Biochemist: The target is Cas2, a CRISPR-associated endoribonuclease from Methanohalophilus sp. RSK, and the starting design is a 93-residue minibinder.

Target sequence: MPSKYIVVAYDIENDRTRLQIADILQYYGLMRIQYSVFAGEVPSNKINELSSLLFGNSLAESDTITIFPLCKECQDKVITSEPLPQEIKHLSL

Starting binder: GERRRREEEEEDERIVEFLREKHGLDEDDELIIRLLMRGIRRKLDNSGASDEAFDEYAEKHLKIAERMADENTRWFKEFLELFFEMERRRRSQ

Folding the sequences together gives this model.
């Protein structure tokens, strides 16, 4: 089955919403690589569903969600790269 | 209303076509950027983002894209630049 390697980075203020975003990403098989960054392969026919669930949350003005499509060769760079910039004011559980 | 929505879709498709021709995007790349344009725009509209919040949102996305960019993913930063420039123009009208 065709698949796409993606990185999802988010910065979500509300704790409940942030946990729900993480649960969605894990359900689709992505692995947490940083505090608010997940990465992995997602079946191509699941990309639309994933996006709809992520953006279907009640997002505050400051909340961000970004989906980065990457080539297969790029996945090693993501795993070994330095942490992405983000504000660490929220405790992750 | 309907005229504005149709114009947005046409402009979105022009961005997709430009990047496809310049960088040779695959179907999953094109789907992802279409979904991002719709999701980000809808999120910014629903939250009532101020000009300052819009600029912070755009800057955060571009910084993350810069850290992820290499030869194979430079087009994604270009996508974000085109998209946020287009959205900024709409806000100034």
């Amino acid at each position: 089955m065709p698949s796409k390697y993606i990185v999802v980075a988010y910065d979500i203020e509300n704790d409940r919403t942030r946990l729900q975003i993480a649960d969605i990403l894990q359900y689709y098989g992505l692995m947490r690589i940083q505090y608010s960054v997940f990465a992995g392969e997602v079946p191509s026919n699941k990309i639309n569903e994933l996006s709809s669930l992520l953006f279907g949350n009640s997002l505050a003005e400051s909340d961000t969600i970004t989906i980065f499509p990457l080539c297969k060769e790029c996945q090693d760079k993501v795993i070994t790269s330095e942490p992405l910039p983000q504000e660490i004011k929220h405790l992750s559980l | 209303g309907e005229r504005r929505r149709r114009e947005e879709e046409e402009e979105d498709e022009r961005i997709v076509e430009f990047l496809r021709e310049k960088h040779g995007l695959d179907e999953d790349d094109e789907l992802i950027i279409r979904l991002l344009m719709r999701g980000i725009r809808r999120k910014l509209d629903n939250s009532g983002a101020s000009d300052e919040a819009f600029d912070e949102y755009a800057e955060k996305h571009l910084k993350i894209a810069e850290r992820m960019a290499d030869e194979n993913t430079r087009w994604f930063k270009e996508f974000l630049e085109l998209f946020f420039e287009m959205e900024r123009r709409r806000r100034s009208q």

What is the site like?

Structural biologist: It spans the target's strand from Thr64 to Pro69, neighbouring strands, a helical face bearing Ile47 and Phe55, and the loop around Glu61. Every structure and binding outcome here is predicted, not measured. Each trial mutates the template, meaning the best binder so far.

Biochemist: What happens to binding with D28V and D29V?

Structural biologist: It is predicted to get much weaker, with no reliable pose. In the binder's second helix, Asp28 hydrogen-bonds to target Ser44, and Asp29 forms a salt bridge with target Lys4. Valine can do neither, which probably explains the loss.

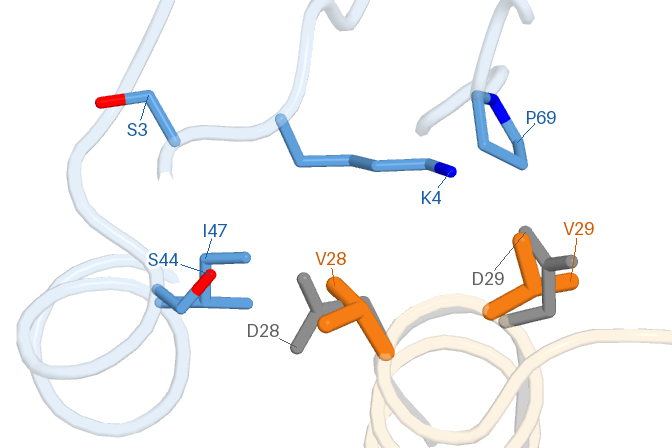
D28V and D29V near target Lys4, Ser44 and Ile47, with old side chains gray, new ones orange and target residues blue. The close-ups each come from a single predicted structure, whose polar contacts are dashed; some don't hold up in repeat predictions, and the text doesn't count them.

Biochemist: How do M68F and T73L affect the bound state?

Structural biologist: It is stabilised in the model, and this becomes the template. In the binder's third helix, Phe68 keeps methionine's contact with the target's own Phe68, trading Val7, Leu70 and Leu84 for Val37 and Val78. Binder loop residue Leu73 keeps target Leu70 and adds Phe68. Both plausibly suit this hydrophobic patch.

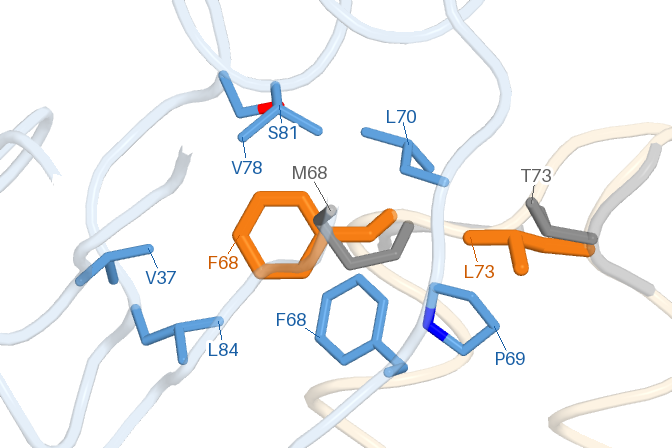
M68F and T73L beside target Val37, Phe68, Leu70 and Val78.

Biochemist: How do L35I and N72F look?

Structural biologist: Very poor; predicted binding deteriorates sharply. Binder Ile35 touches target Ile47, Asn48 and Ser51, just as leucine does. Binder Phe72 keeps target Cys74 and exchanges Cys71 for Leu70, Lys77 and Val78. Small losses appear elsewhere, but the contacts don't explain such a drop.

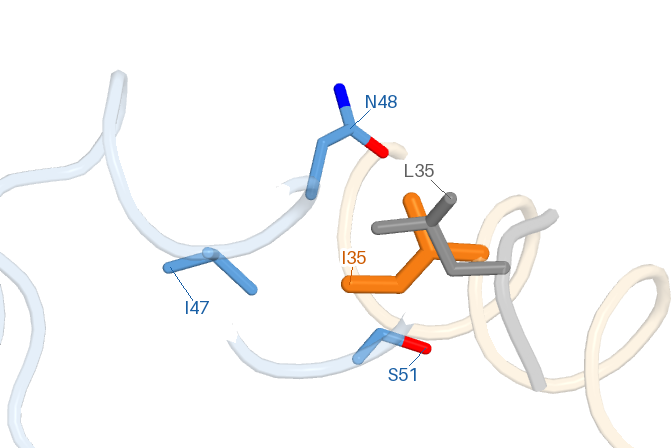
L35I against target Ile47, Asn48 and Ser51.

Biochemist: What if we go with L36Y and D70N?

Structural biologist: Expected binding falls steeply, and no convincing complex forms. Binder Leu36 rests on target Phe55 and Thr66, where tyrosine may be too bulky. Binder Asp70 only grazes target Cys74 and Lys77, though losing its charge could also matter.

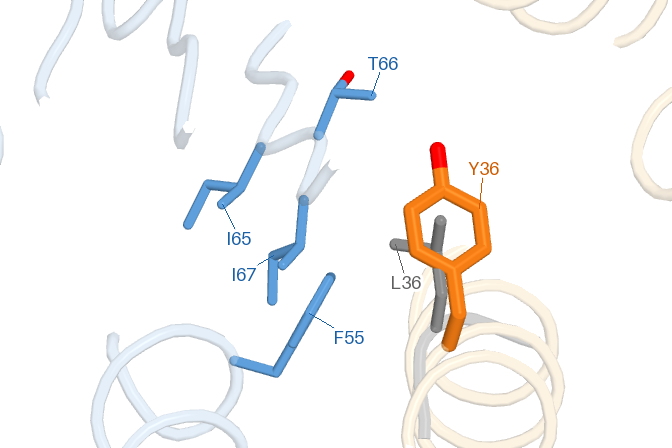
L36Y near target Phe55, Thr66 and Ile67.

Biochemist: What is the impact of L36R and G39M?

Structural biologist: The modelled complex is greatly destabilised, leaving the pose uncertain. Arginine brings a long, charged chain to the binder's contact with target Phe55 and Thr66, while methionine adds bulk where binder Gly39 skims Phe55. Either could crowd the interface.

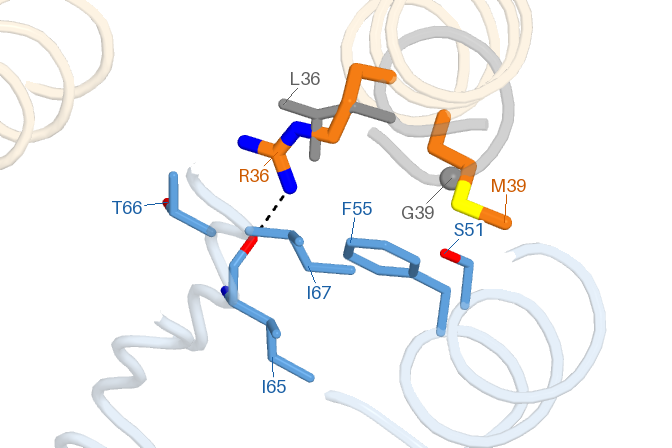
L36R and G39M around target Ser51, Phe55 and Thr66.

Biochemist: How does F68L look on its own?

Structural biologist: Poor; predicted binding declines. The binder's leucine still meets target Phe68 but no longer reaches Val37 or Val78. This single mutation suggests the larger ring fills the patch better.

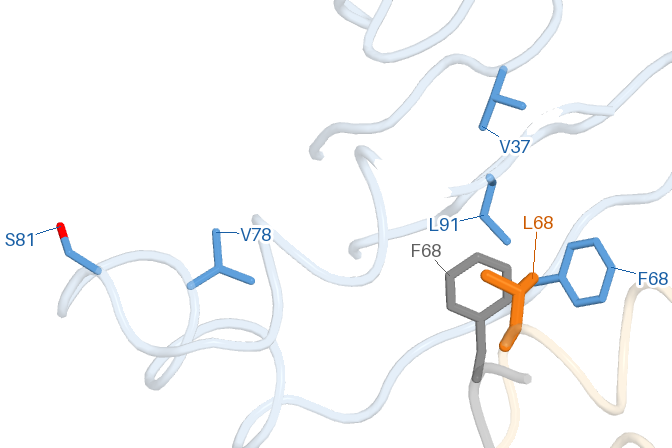
F68L beside target Val37, Phe68 and Val78.

Biochemist: What happens with R67N and F76V?

Structural biologist: Binding gets weaker in the prediction. Binder Arg67 only brushes target Glu82 and Leu84, and asparagine makes no lasting contact. In the binder's fourth helix, Val76 keeps target Phe68 but loses Thr66. Both shorter side chains give up something, so neither can be singled out.

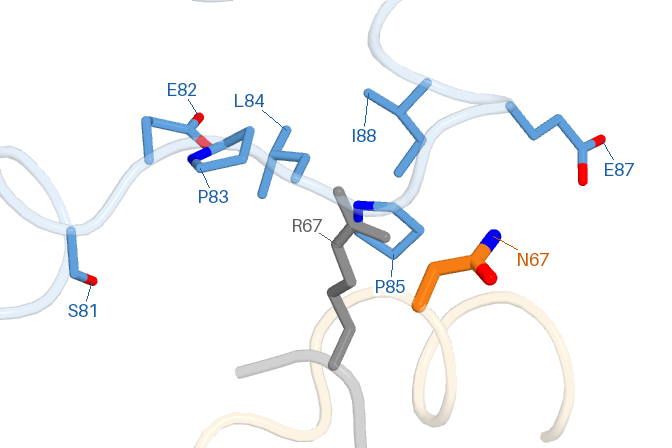
R67N near target Glu82, Pro83 and Leu84.

Biochemist: How would you characterise L36Q with K43V?

Structural biologist: The computed bound state is stabilised, so both enter the template. Binder Gln36 leaves target Phe55 and hydrogen-bonds to the backbone of Ile65 and Ile67; an amide can both donate and accept, which suits a strand edge. Binder Val43 keeps target Leu59 but drops lysine's backbone bonds to Ala60, Glu61 and Asp63, while binder Tyr57 gains one to Asp63. The credit is unresolved.

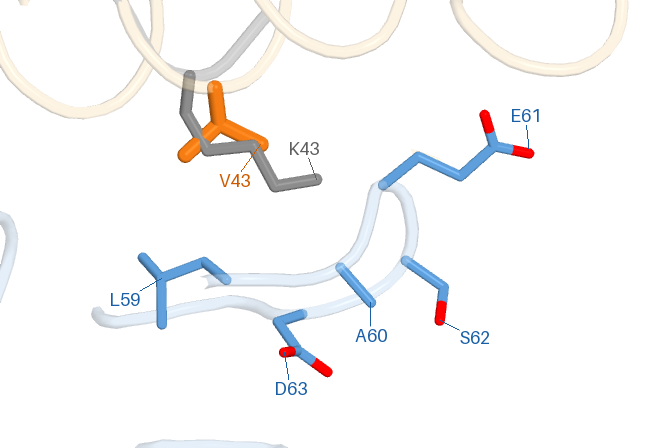
K43V beside the target loop from Leu59 to Asp63.

Biochemist: How do Q36L and D70Q look?

Structural biologist: Very poor, with far weaker predicted binding. Binder Leu36 regains target Phe55 but cannot make glutamine's backbone bonds. Binder Gln70 still touches target Lys77, without the salt bridge aspartate makes in this template. Either polar loss may contribute.

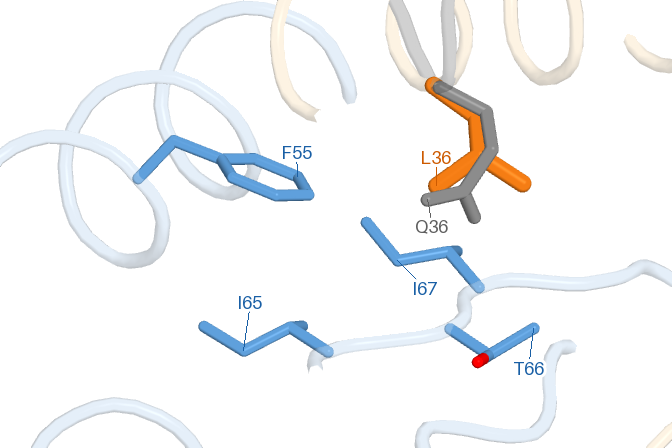
Q36L near target Phe55, Ile65 and Ile67.

Biochemist: What does F68L do to binding in this template?

Structural biologist: It is predicted to weaken it. Again the binder's leucine retains target Phe68 and loses Val37 and Val78, so the preference for phenylalanine holds in both backgrounds.

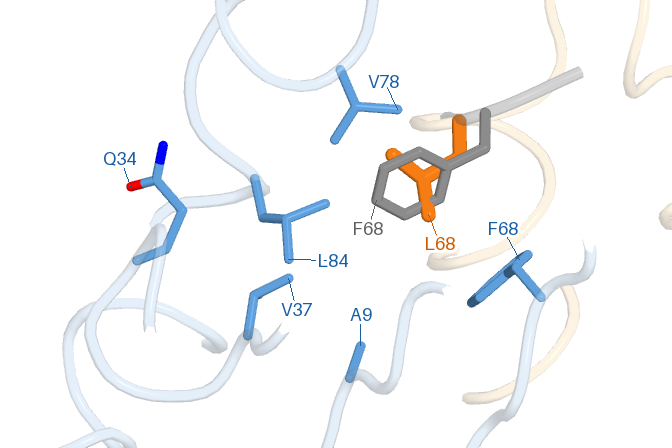
F68L among target Ala9, Val37, Phe68 and Val78.

Biochemist: What is the impact of Q36H?

Structural biologist: The modelled bound state is essentially unaltered, and glutamine stays. Binder His36 keeps the backbone bond to target Ile67, loses the one to Ile65 and packs against Phe55. The added packing may offset the missing bond.

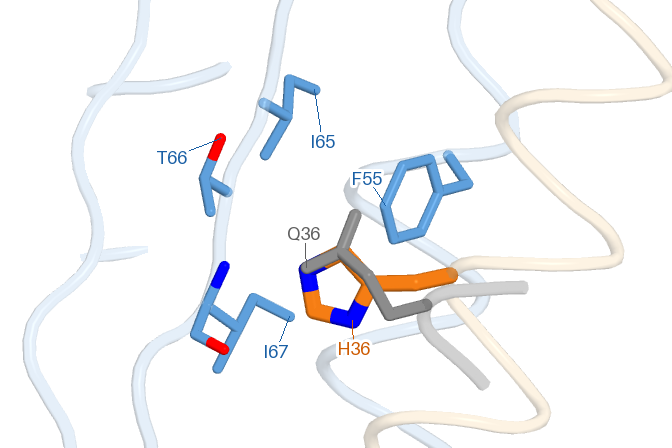
Q36H beside target Phe55, Ile65, Thr66 and Ile67.

Biochemist: How do V43K and I64H look?

Structural biologist: Very poor; expected binding drops sharply. Binder Lys43 recovers backbone bonds to target Ala60 and Glu61. Binder His64 adds target Ala9 and Tyr10, and hydrogen-bonds to Thr66, which isoleucine merely touches. Burying a polar ring might be costly, but these gains don't explain the result.

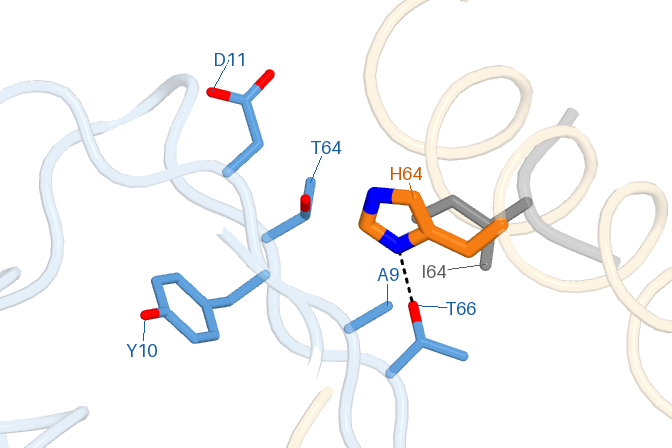
I64H near target Ala9, Tyr10 and Thr66.

Biochemist: What happens if we go with H61Y?

Structural biologist: Predicted binding improves, giving a new template. Binder His61 packs against target Thr64; tyrosine keeps that, reaches Ile65 and hydrogen-bonds to its backbone. Its longer reach probably suits the strand edge. The design improves even though binder Asp70 loses its salt bridge to target Lys77.

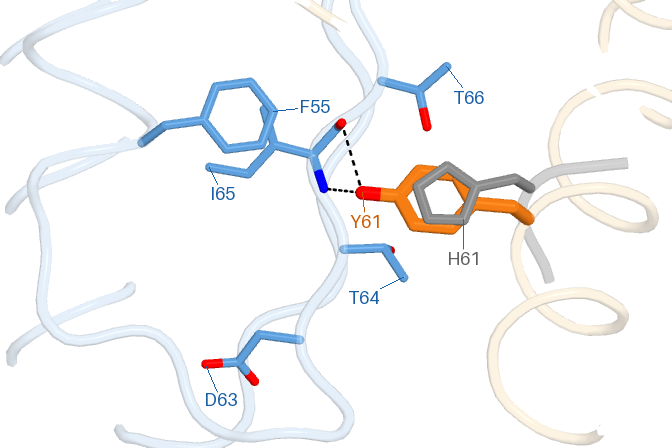
H61Y against target Thr64, Ile65 and Thr66.

Biochemist: How do R42W and N72M affect the bound state?

Structural biologist: It is strongly destabilised in the model. Binder Trp42, like arginine, hardly meets target Phe55, and binder Met72 adds target Phe68 to asparagine's Cys74 contact. Binder Asp28 and Asp29 lose packing on target Ile47 and Pro69, perhaps reflecting a shift, but the cause is unclear.

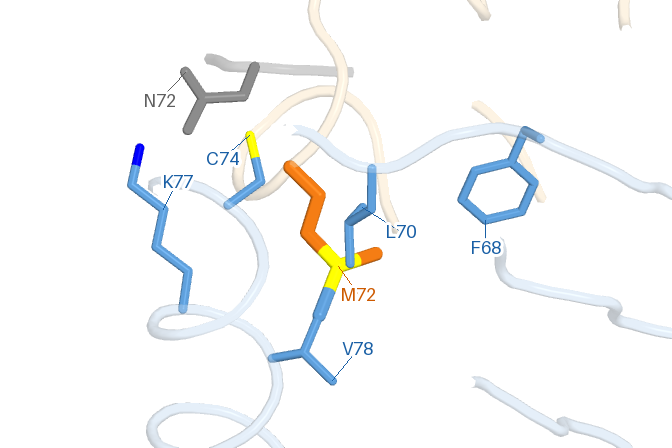
N72M near target Phe68, Leu70 and Cys74.

Biochemist: How do D28K and K60V look?

Structural biologist: Very poor; predicted binding collapses, with no dependable pose. Binder Lys28 puts positive charge beside target Lys4. Valine removes binder Lys60's salt bridge to target Asp11 and its backbone bond to Ser62. Both plausibly hurt.

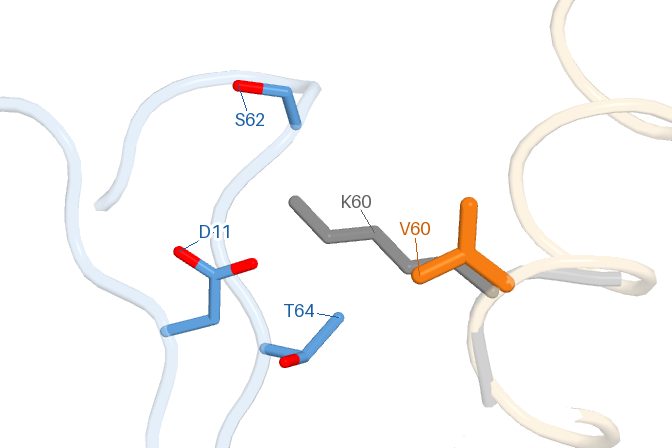
K60V near target Asp11, Ser62 and Thr64, with the variant laid onto the earlier design's pose.

Biochemist: What happens with D29K and K60A?

Structural biologist: Computed binding gets far weaker, and the binder finds no settled position. Binder Lys29 would turn attraction to target Lys4 into repulsion, and binder Ala60 cannot pair with target Asp11. With both salt bridges removed together, their separate worth is unknown.

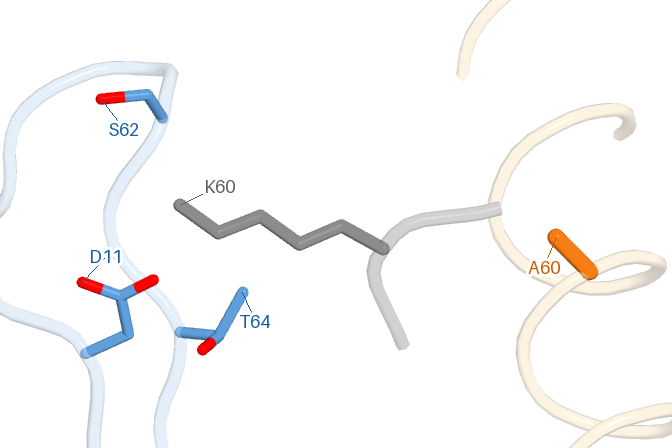
K60A near target Asp11, Ser62 and Thr64, with the variant superposed on the earlier design's pose.

Biochemist: How would you characterise S47T with L73P?

Structural biologist: The predicted bound state is about the same, so the template stays. Binder Thr47 touches target Glu61 as serine does, and binder Pro73 exchanges target Leu70 for Pro69. These similar contacts may explain the tolerance.

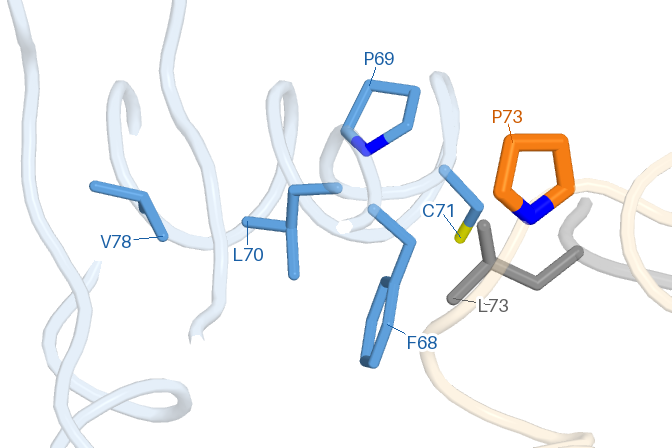
L73P beside target Phe68, Pro69 and Leu70.

Biochemist: Which design comes out best overall?

Structural biologist: The one carrying L36Q, K43V, H61Y, M68F and T73L. Its modelled interface is confident, and it is predicted to bind far better than the start.

Final binder: GERRRREEEEEDERIVEFLREKHGLDEDDELIIRLQMRGIRRVLDNSGASDEAFDEYAEKYLKIAERFADENLRWFKEFLELFFEMERRRRSQ

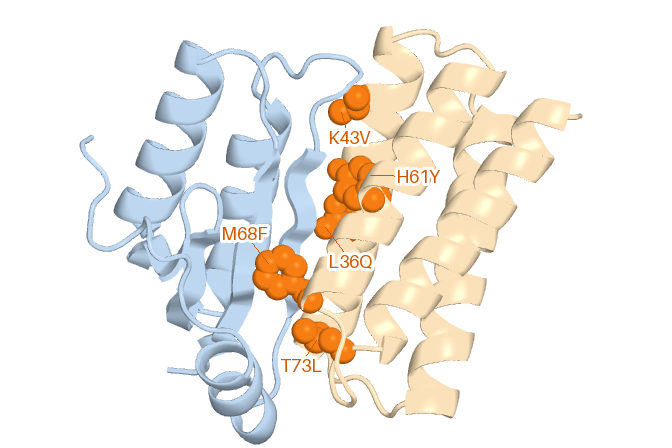
The final complex, with the target pale blue, the binder pale orange and side chains that differ from the start as orange spheres.

Biochemist: So what does this target want from a binder?

Structural biologist: The predictions most clearly favor phenylalanine over leucine at binder position 68, on the hydrophobic patch around target Val37 and Phe68. They also favor side chains that hydrogen-bond to the target's Ile65–Ile67 backbone: tyrosine at binder position 61, and glutamine or histidine at 36.

Evidence from paired mutations supports keeping binder Asp28 and Asp29 near target Lys4, and binder Lys60 opposite target Asp11. Binder Leu31, Ile32 and Leu35 supply hydrophobic packing around target Ile47, as binder Trp75 and Phe76 do around target Pro69, though none is tested alone.

The predictions argue against removing or reversing those charges. More tentatively, avoid tyrosine or arginine at binder position 36, histidine at 64 and large hydrophobic residues at 72, each seen only alongside another mutation. Extra contacts alone do not guarantee better predicted binding.